# Designing a minibinder for a GATA-type domain-containing protein

The target is a GATA-type domain-containing protein from a Chloroflexota bacterium.

Target sequence: MAFDRPSHVCPVCGYPDLRQPPWRGDSGSFEICSSCGTHFGYEDAAGGDVLARPARYLVLREKWKAAGYPWFSPSRRPPSGWDPIRQLRRITERNRSDED

Starting binder: SIKERMRRRFQEMILGRIEPVGEDYKDDPQFNAEVKAAQQQLMNLVATADIDGLRQFIRDYAQKGAEQGNVPLQVLVGRARFALEFFEWLANN

Predicted complex (target, then binder):
Amino acid sequence: MAFDRPSHVCPVCGYPDLRQPPWRGDSGSFEICSSCGTHFGYEDAAGGDVLARPARYLVLREKWKAAGYPWFSPSRRPPSGWDPIRQLRRITERNRSDED
Amino acid sequence: SIKERMRRRFQEMILGRIEPVGEDYKDDPQFNAEVKAAQQQLMNLVATADIDGLRQFIRDYAQKGAEQGNVPLQVLVGRARFALEFFEWLANN
């Protein structure tokens, strides 16, 4: 098996192909997610409070959902058969047997 | 043209993400002046879709921003990379 690697999955929208992990310790990647447009290290920094970072992801996720799950990048195409709801379910579905 | 409309819409979107802030980033005039200058430089490069200038901007600031722990400068570099990717794509399509 490959060695464990930091996740390249966007913690906001579930996009699986970030070029870098969003964070390495306290250092943000400063990558912009092609799917939801989150700018890691800036919009999710929470003033340096790592414990507040998950709450920032929830706020950013709700904004993306309210905008209609737009695909952000004009230059990188969505994956074939891209379904933003199924993409998001990848990161929100655990211990949720009652999820609709 | 369609390409020209796409370029303008992208420029408007990305320029909104790099708009100047009205306050200093920290109590260090030299630090603040460098960030403000880089921000203005990036805005000009995006407004003119200057691919070579964007490449040079990234070469000039990526390592420096990371080494200094300069978050505003690292944000600007990330936005420069995003803009460069679009303008290169548009030039090739």

All structures and outcomes here come from computation, not from laboratory measurement.

## The contacts around target Phe30 and Phe72

What happens with threonine in place of the binder's Val71, which rests against target Phe30 from helix 4? The modelled interface deteriorates, and the candidate has no reliable placement on the target. Threonine resembles valine in shape but trades a methyl for a hydroxyl, which may weaken a greasy contact that this starting design depends on.

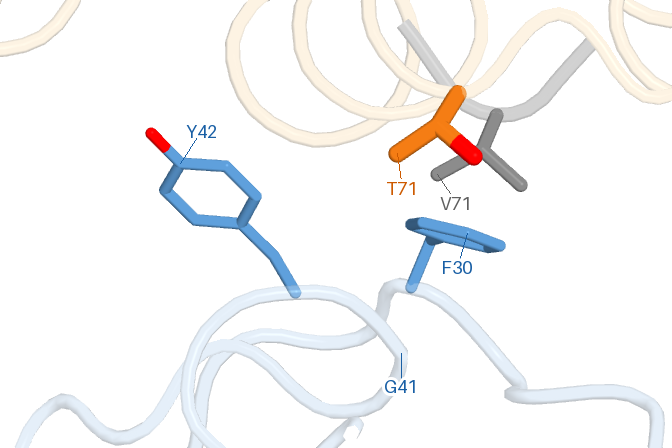
Threonine in place of binder Val71, with the old side chain in gray, the new one in orange, and target Phe30, Gly41 and Tyr42 in blue. Here and below, any dashes link polar atoms that lie close in one sampled model; the description keeps to bonds found in a majority of the models.

Further along helix 4, Phe82 lies against target Ile32 and Phe72. How does tyrosine in place of Phe82 fare? This candidate is a far poorer predicted binder, with no dependable docking arrangement. The added hydroxyl probably crowds a hydrophobic spot or is buried without a hydrogen-bond partner.

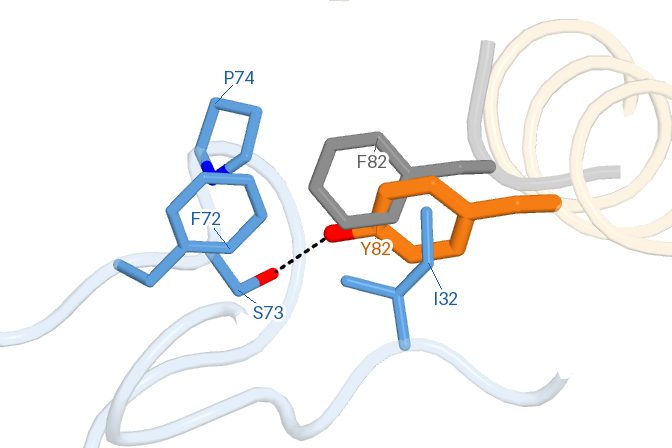
Tyrosine in place of binder Phe82, with target Ile32, Phe72, Ser73 and Pro74.

What about isoleucine in place of Met13, which meets target Phe72 from the binder's helix 1? Binding is expected to be weaker. The complex is too uncertain to read contacts from, but a shorter, branched side chain may not reach the ring as flexible methionine does.

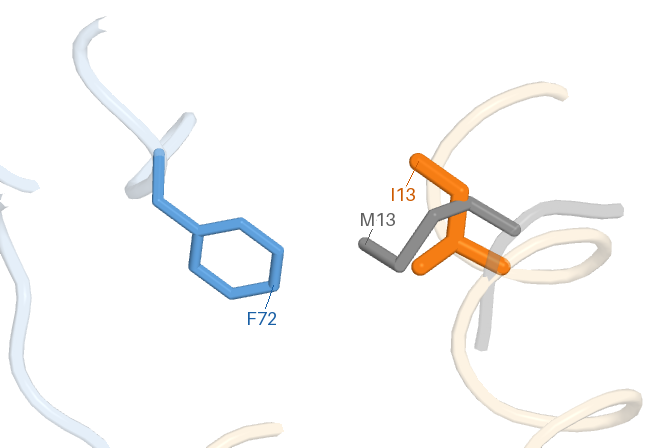
Isoleucine in place of binder Met13, beside target Phe72.

One turn along, binder Arg17 hydrogen-bonds to the backbone of target Gly37 and leans on Phe72. What does valine in place of Arg17 do? It makes a poorer predicted binder whose position on the target is unclear. Valine lacks arginine's reach, charge and side-chain hydrogen bonding, and any of these could matter.

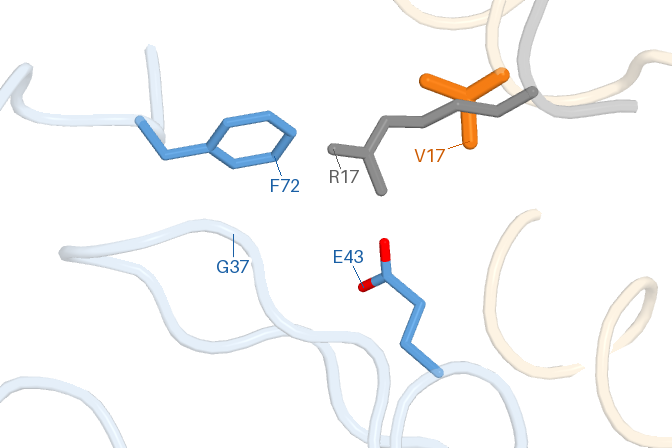
Valine in place of binder Arg17, with target Gly37, Glu43 and Phe72.

## Along the binder's helix 4

Binder Glu85 forms a salt bridge with target Arg19. What follows from glycine in place of Glu85? The modelled interface deteriorates sharply, and no trustworthy arrangement emerges. Glycine removes the negative charge and also tends to loosen helices, so both effects may contribute.

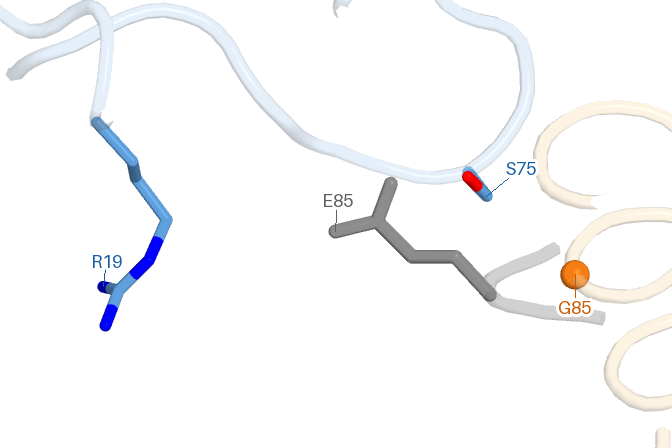
Glycine in place of binder Glu85, with target Arg19 and Ser75.

Back at the contact with target Phe30, how does leucine in place of binder Val71 compare? It is expected to be a weaker binder, so the starting design remains the baseline. Its placement is uncertain, but since leucine is also hydrophobic, size or shape seems to count here.

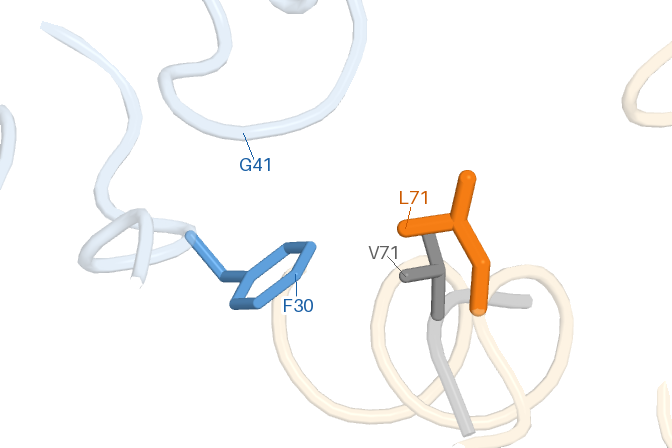
Leucine in place of binder Val71, near target Phe30 and Gly41.

Binder Arg79 sits against target His39. What if the charge is reversed, with glutamate in place of Arg79? The modelled interface improves greatly, and this candidate becomes the baseline.

Glu79 keeps the contact with His39 and adds a hydrogen bond to it. Elsewhere, binder Arg17 gains a backbone hydrogen bond with target Tyr42, and binder Glu85 now pairs with target Arg76. A carboxylate can accept a hydrogen bond from a histidine ring, which likely suits this site better than arginine and may help seat the whole binder.

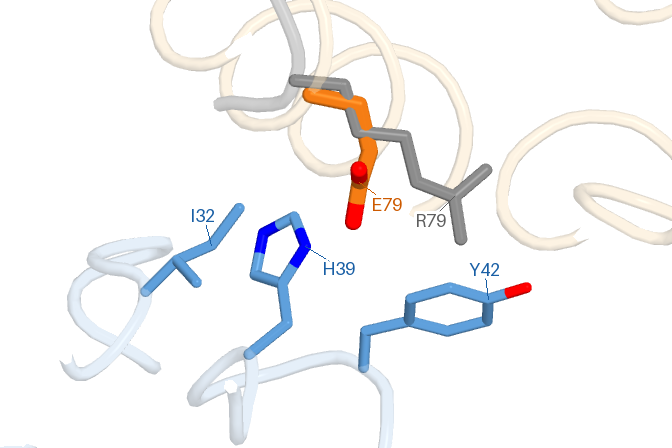
Glutamate in place of binder Arg79, with target Ile32, His39 and Tyr42.

With Glu79 carried forward, what does threonine in place of Val71, still against target Phe30, do now? Predicted binding is essentially unchanged, and the baseline keeps valine. Threonine holds the same contact with the ring. This edit hurt the starting design, so a better-anchored interface may absorb a small change that a marginal one cannot.

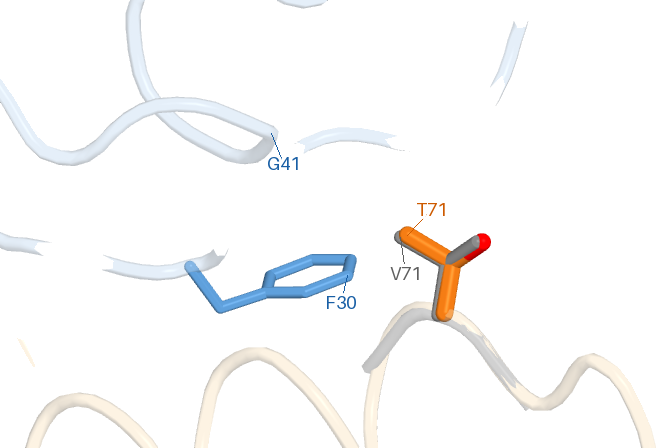
Threonine in place of binder Val71, beside target Phe30 and Gly41.

And glycine in place of Val71, removing the side chain that meets target Phe30? The result is a poorer predicted binder. Gly71 only grazes the ring. Taken with threonine and leucine, this suggests that the position prefers a compact, branched side chain of about valine's size.

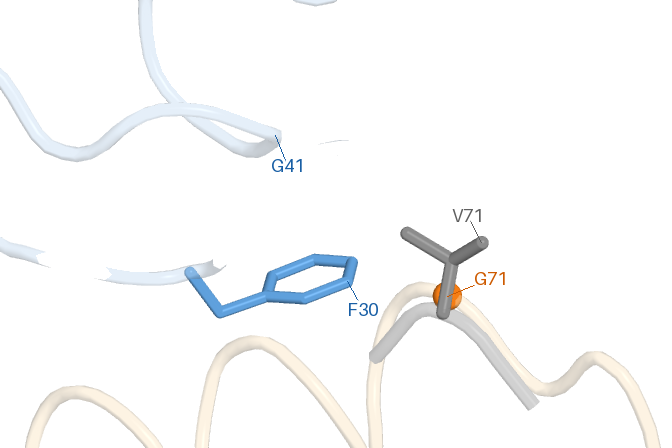
Glycine in place of binder Val71, with target Phe30 and Gly41.

How does the baseline respond to alanine in place of Glu85, now the salt-bridge partner of target Arg76? Much weaker binding is predicted. The bridge is gone, and Ala85 merely brushes target Ser75. Alanine, unlike glycine, is comfortable in a helix, so losing the acidic side chain is the likelier explanation for both results.

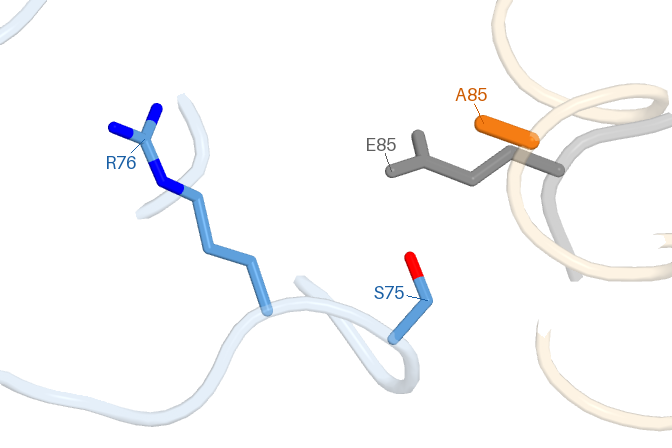
Alanine in place of binder Glu85, with target Ser75 and Arg76.

Binder Gly78 makes light contact with target Phe30, Ile32 and His39. What comes of tyrosine in place of Gly78? The modelled interface deteriorates severely, leaving no convincing docked position. Glycine probably lets the helix approach the target's strands closely, with no room between them for a large ring.

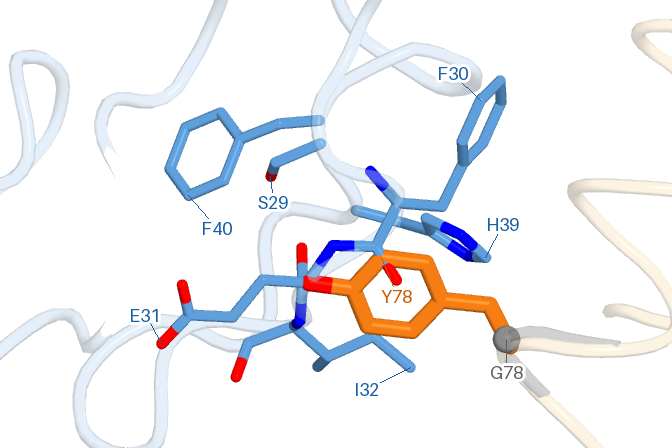
Tyrosine in place of binder Gly78, overlaid on the baseline's pose, with target residues including Phe30, Ile32 and His39.

## Along the binder's helix 1

In the baseline, Arg17 has backbone hydrogen bonds with target Gly37 and Tyr42, plus a salt bridge to target Glu43. What is the effect of glutamate in place of Arg17? This candidate is expected to be a much weaker binder, and it cannot be placed with confidence. A negative charge near Glu43 plausibly turns attraction into repulsion.

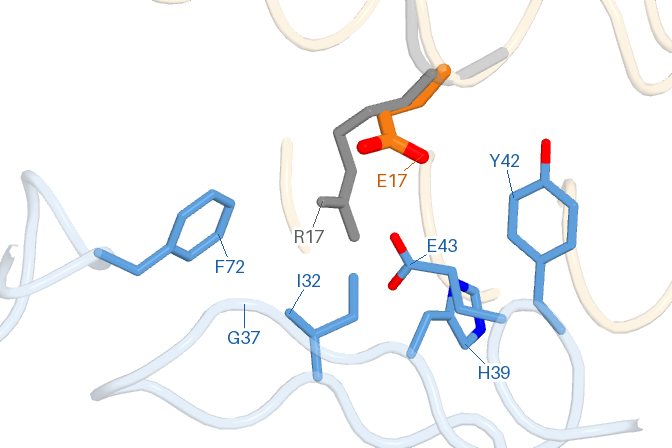
Glutamate in place of binder Arg17, overlaid on the baseline's pose, with target Gly37, Tyr42, Glu43 and neighbors.

How about methionine in place of Arg17, facing the same target Gly37, Tyr42 and Glu43? Predicted binding falls steeply, and the docking is again unresolved. Methionine is long and flexible but neutral, so reach without charge or polar bonding appears insufficient.

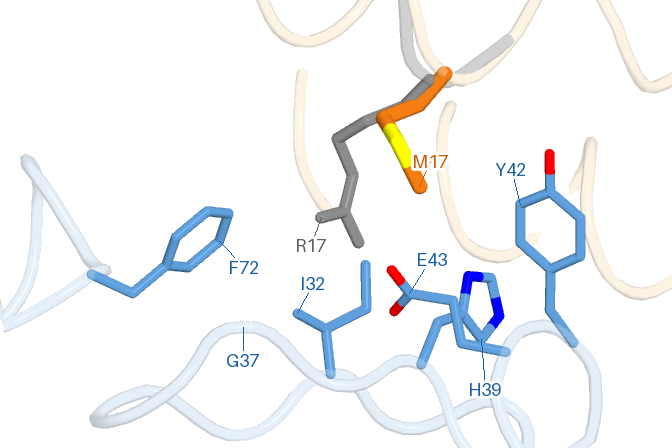
Methionine in place of binder Arg17, laid onto the baseline's pose near target Gly37, Tyr42, Glu43 and Phe72.

What does an aromatic ring do among those polar partners, with phenylalanine in place of Arg17? It gives a far poorer predicted binder with no settled position. Although target Phe72 is nearby, any packing the ring offers apparently cannot replace arginine's charge and hydrogen bonds.

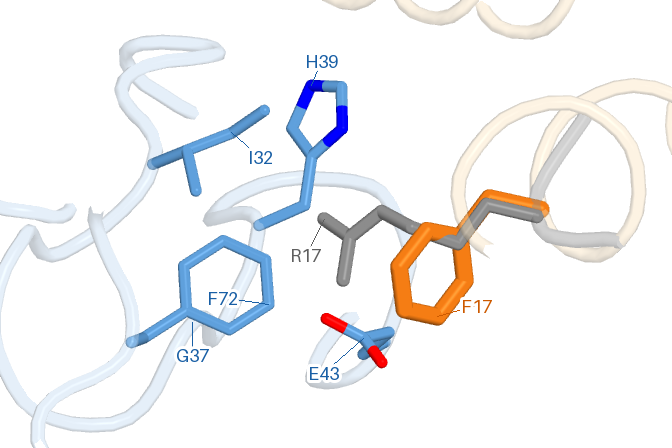
Phenylalanine in place of binder Arg17, laid onto the baseline's pose near target Gly37, Glu43 and Phe72.

Binder Pro20 only skims target Tyr42. What happens with lysine in place of Pro20? The modelled interface improves, and Lys20 joins Glu79 in the baseline.

Lysine itself still has little contact with Tyr42. Instead, binder Asp24 and Tyr25 close against that residue, with Asp24 adding a hydrogen bond, while binder Arg17 loses its hydrogen bonds to target Gly37 and Tyr42. The benefit therefore looks indirect. Proline restricts the backbone and cannot donate a helical hydrogen bond, so replacing it may let this stretch settle around Tyr42.

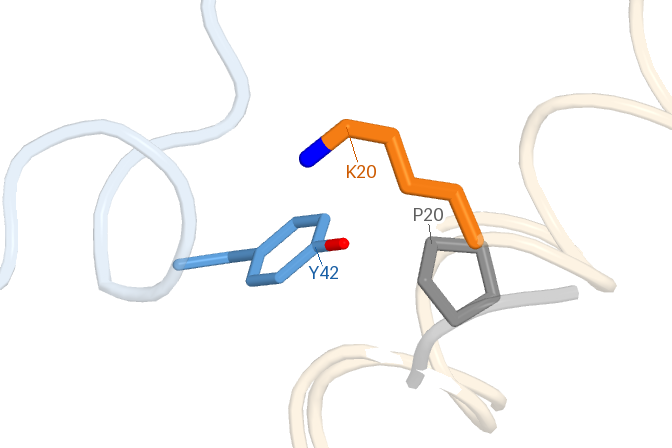
Lysine in place of binder Pro20, beside target Tyr42.

Binder Arg17 now makes only glancing contact with target Ile32, Gly37, His39 and Phe72. How does lysine in place of Arg17 fare? The modelled interface holds about level, and arginine stays in the baseline. Lys17 has no persistent target contact, which suggests that their shared positive charge matters more here than any particular bond.

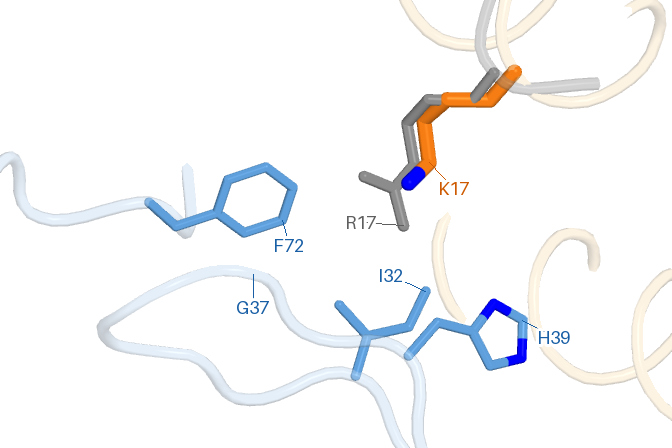
Lysine in place of binder Arg17, with target Ile32, Gly37, His39 and Phe72.

Starting from those same light contacts, what about leucine in place of Arg17? This candidate is expected to bind far more weakly. Leu17 finds no lasting partner, and binder Glu79 loses its hydrogen bond to target His39. Local contacts do not explain the difference from lysine. A positive charge may help from a distance, perhaps by steadying the arrangement around Glu79.

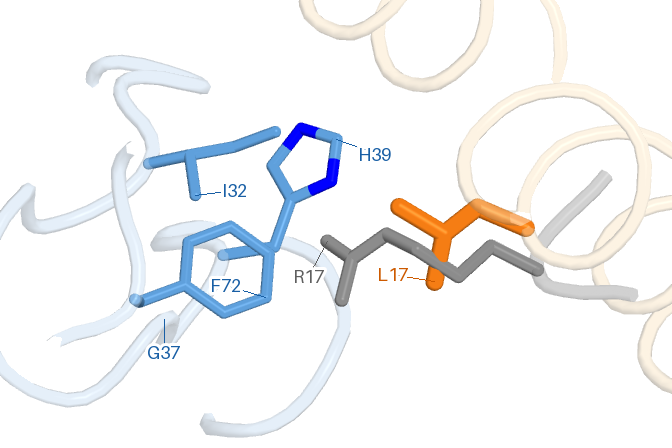
Leucine in place of binder Arg17, with target Ile32, Gly37, His39 and Phe72.

Earlier in helix 1, Phe10 presses against target Pro74. What does methionine in place of Phe10 change? Predicted binding stays about the same, and the baseline keeps phenylalanine. Met10 also lies against Pro74, so this contact seems to accept hydrophobic bulk with or without a ring.

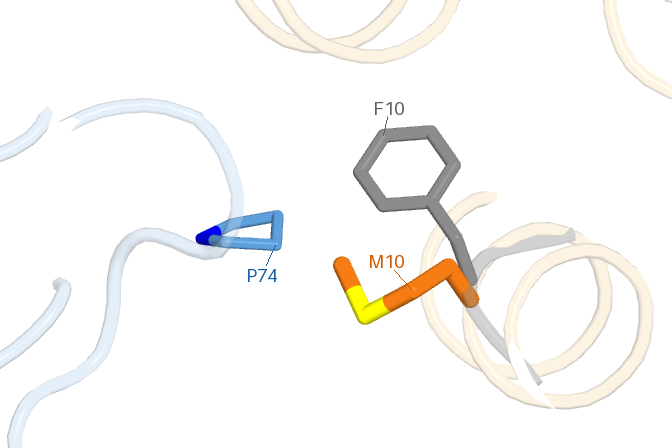
Methionine in place of binder Phe10, beside target Pro74.

## The interface as a whole

The best design carries two edits, glutamate in place of Arg79 and lysine in place of Pro20. It is a far better predicted binder than the starting design, and its interface is modelled with confidence.

Final binder: SIKERMRRRFQEMILGRIEKVGEDYKDDPQFNAEVKAAQQQLMNLVATADIDGLRQFIRDYAQKGAEQGNVPLQVLVGEARFALEFFEWLANN

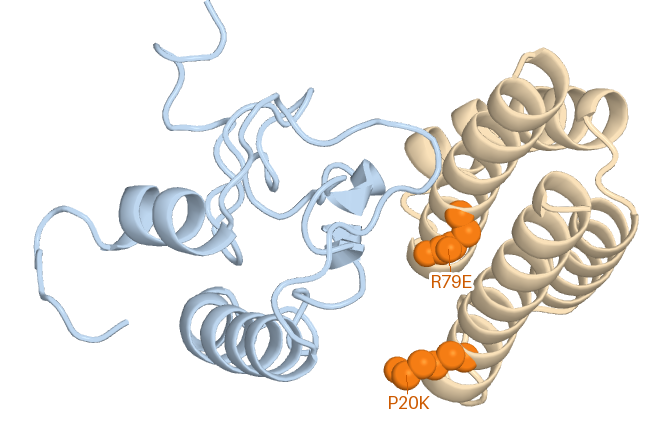
The final complex, with the target in pale blue, the binder in pale orange and the side chains that differ from the start as orange spheres.

The predictions favor a binder that lays a largely hydrophobic helix across the target's strands and adjoining loops. Binder Val71, Gln74 and Val75 cover target Phe30, while binder Phe82 meets target Ile32, Phe72 and Pro74. Binder Phe10 and Phe86 also rest on that proline, and Trp89 lies against target Ser75. Position 71 does best with a compact, branched side chain, and position 10 accepts phenylalanine or methionine.

Around that core, the predictions favor glutamate at binder position 79 to hydrogen-bond with target His39, and lysine over proline at 20, with binder Val21, Asp24 and Tyr25 gathered around target Tyr42. They also favor a positive side chain at 17 and glutamate at 85, although neither is a main contact in the final model. The edits to avoid are a bulky ring at 78, an added hydroxyl at 82, isoleucine at 13, glycine or leucine at 71, hydrophobic or acidic residues at 17, and removal of the acid at 85.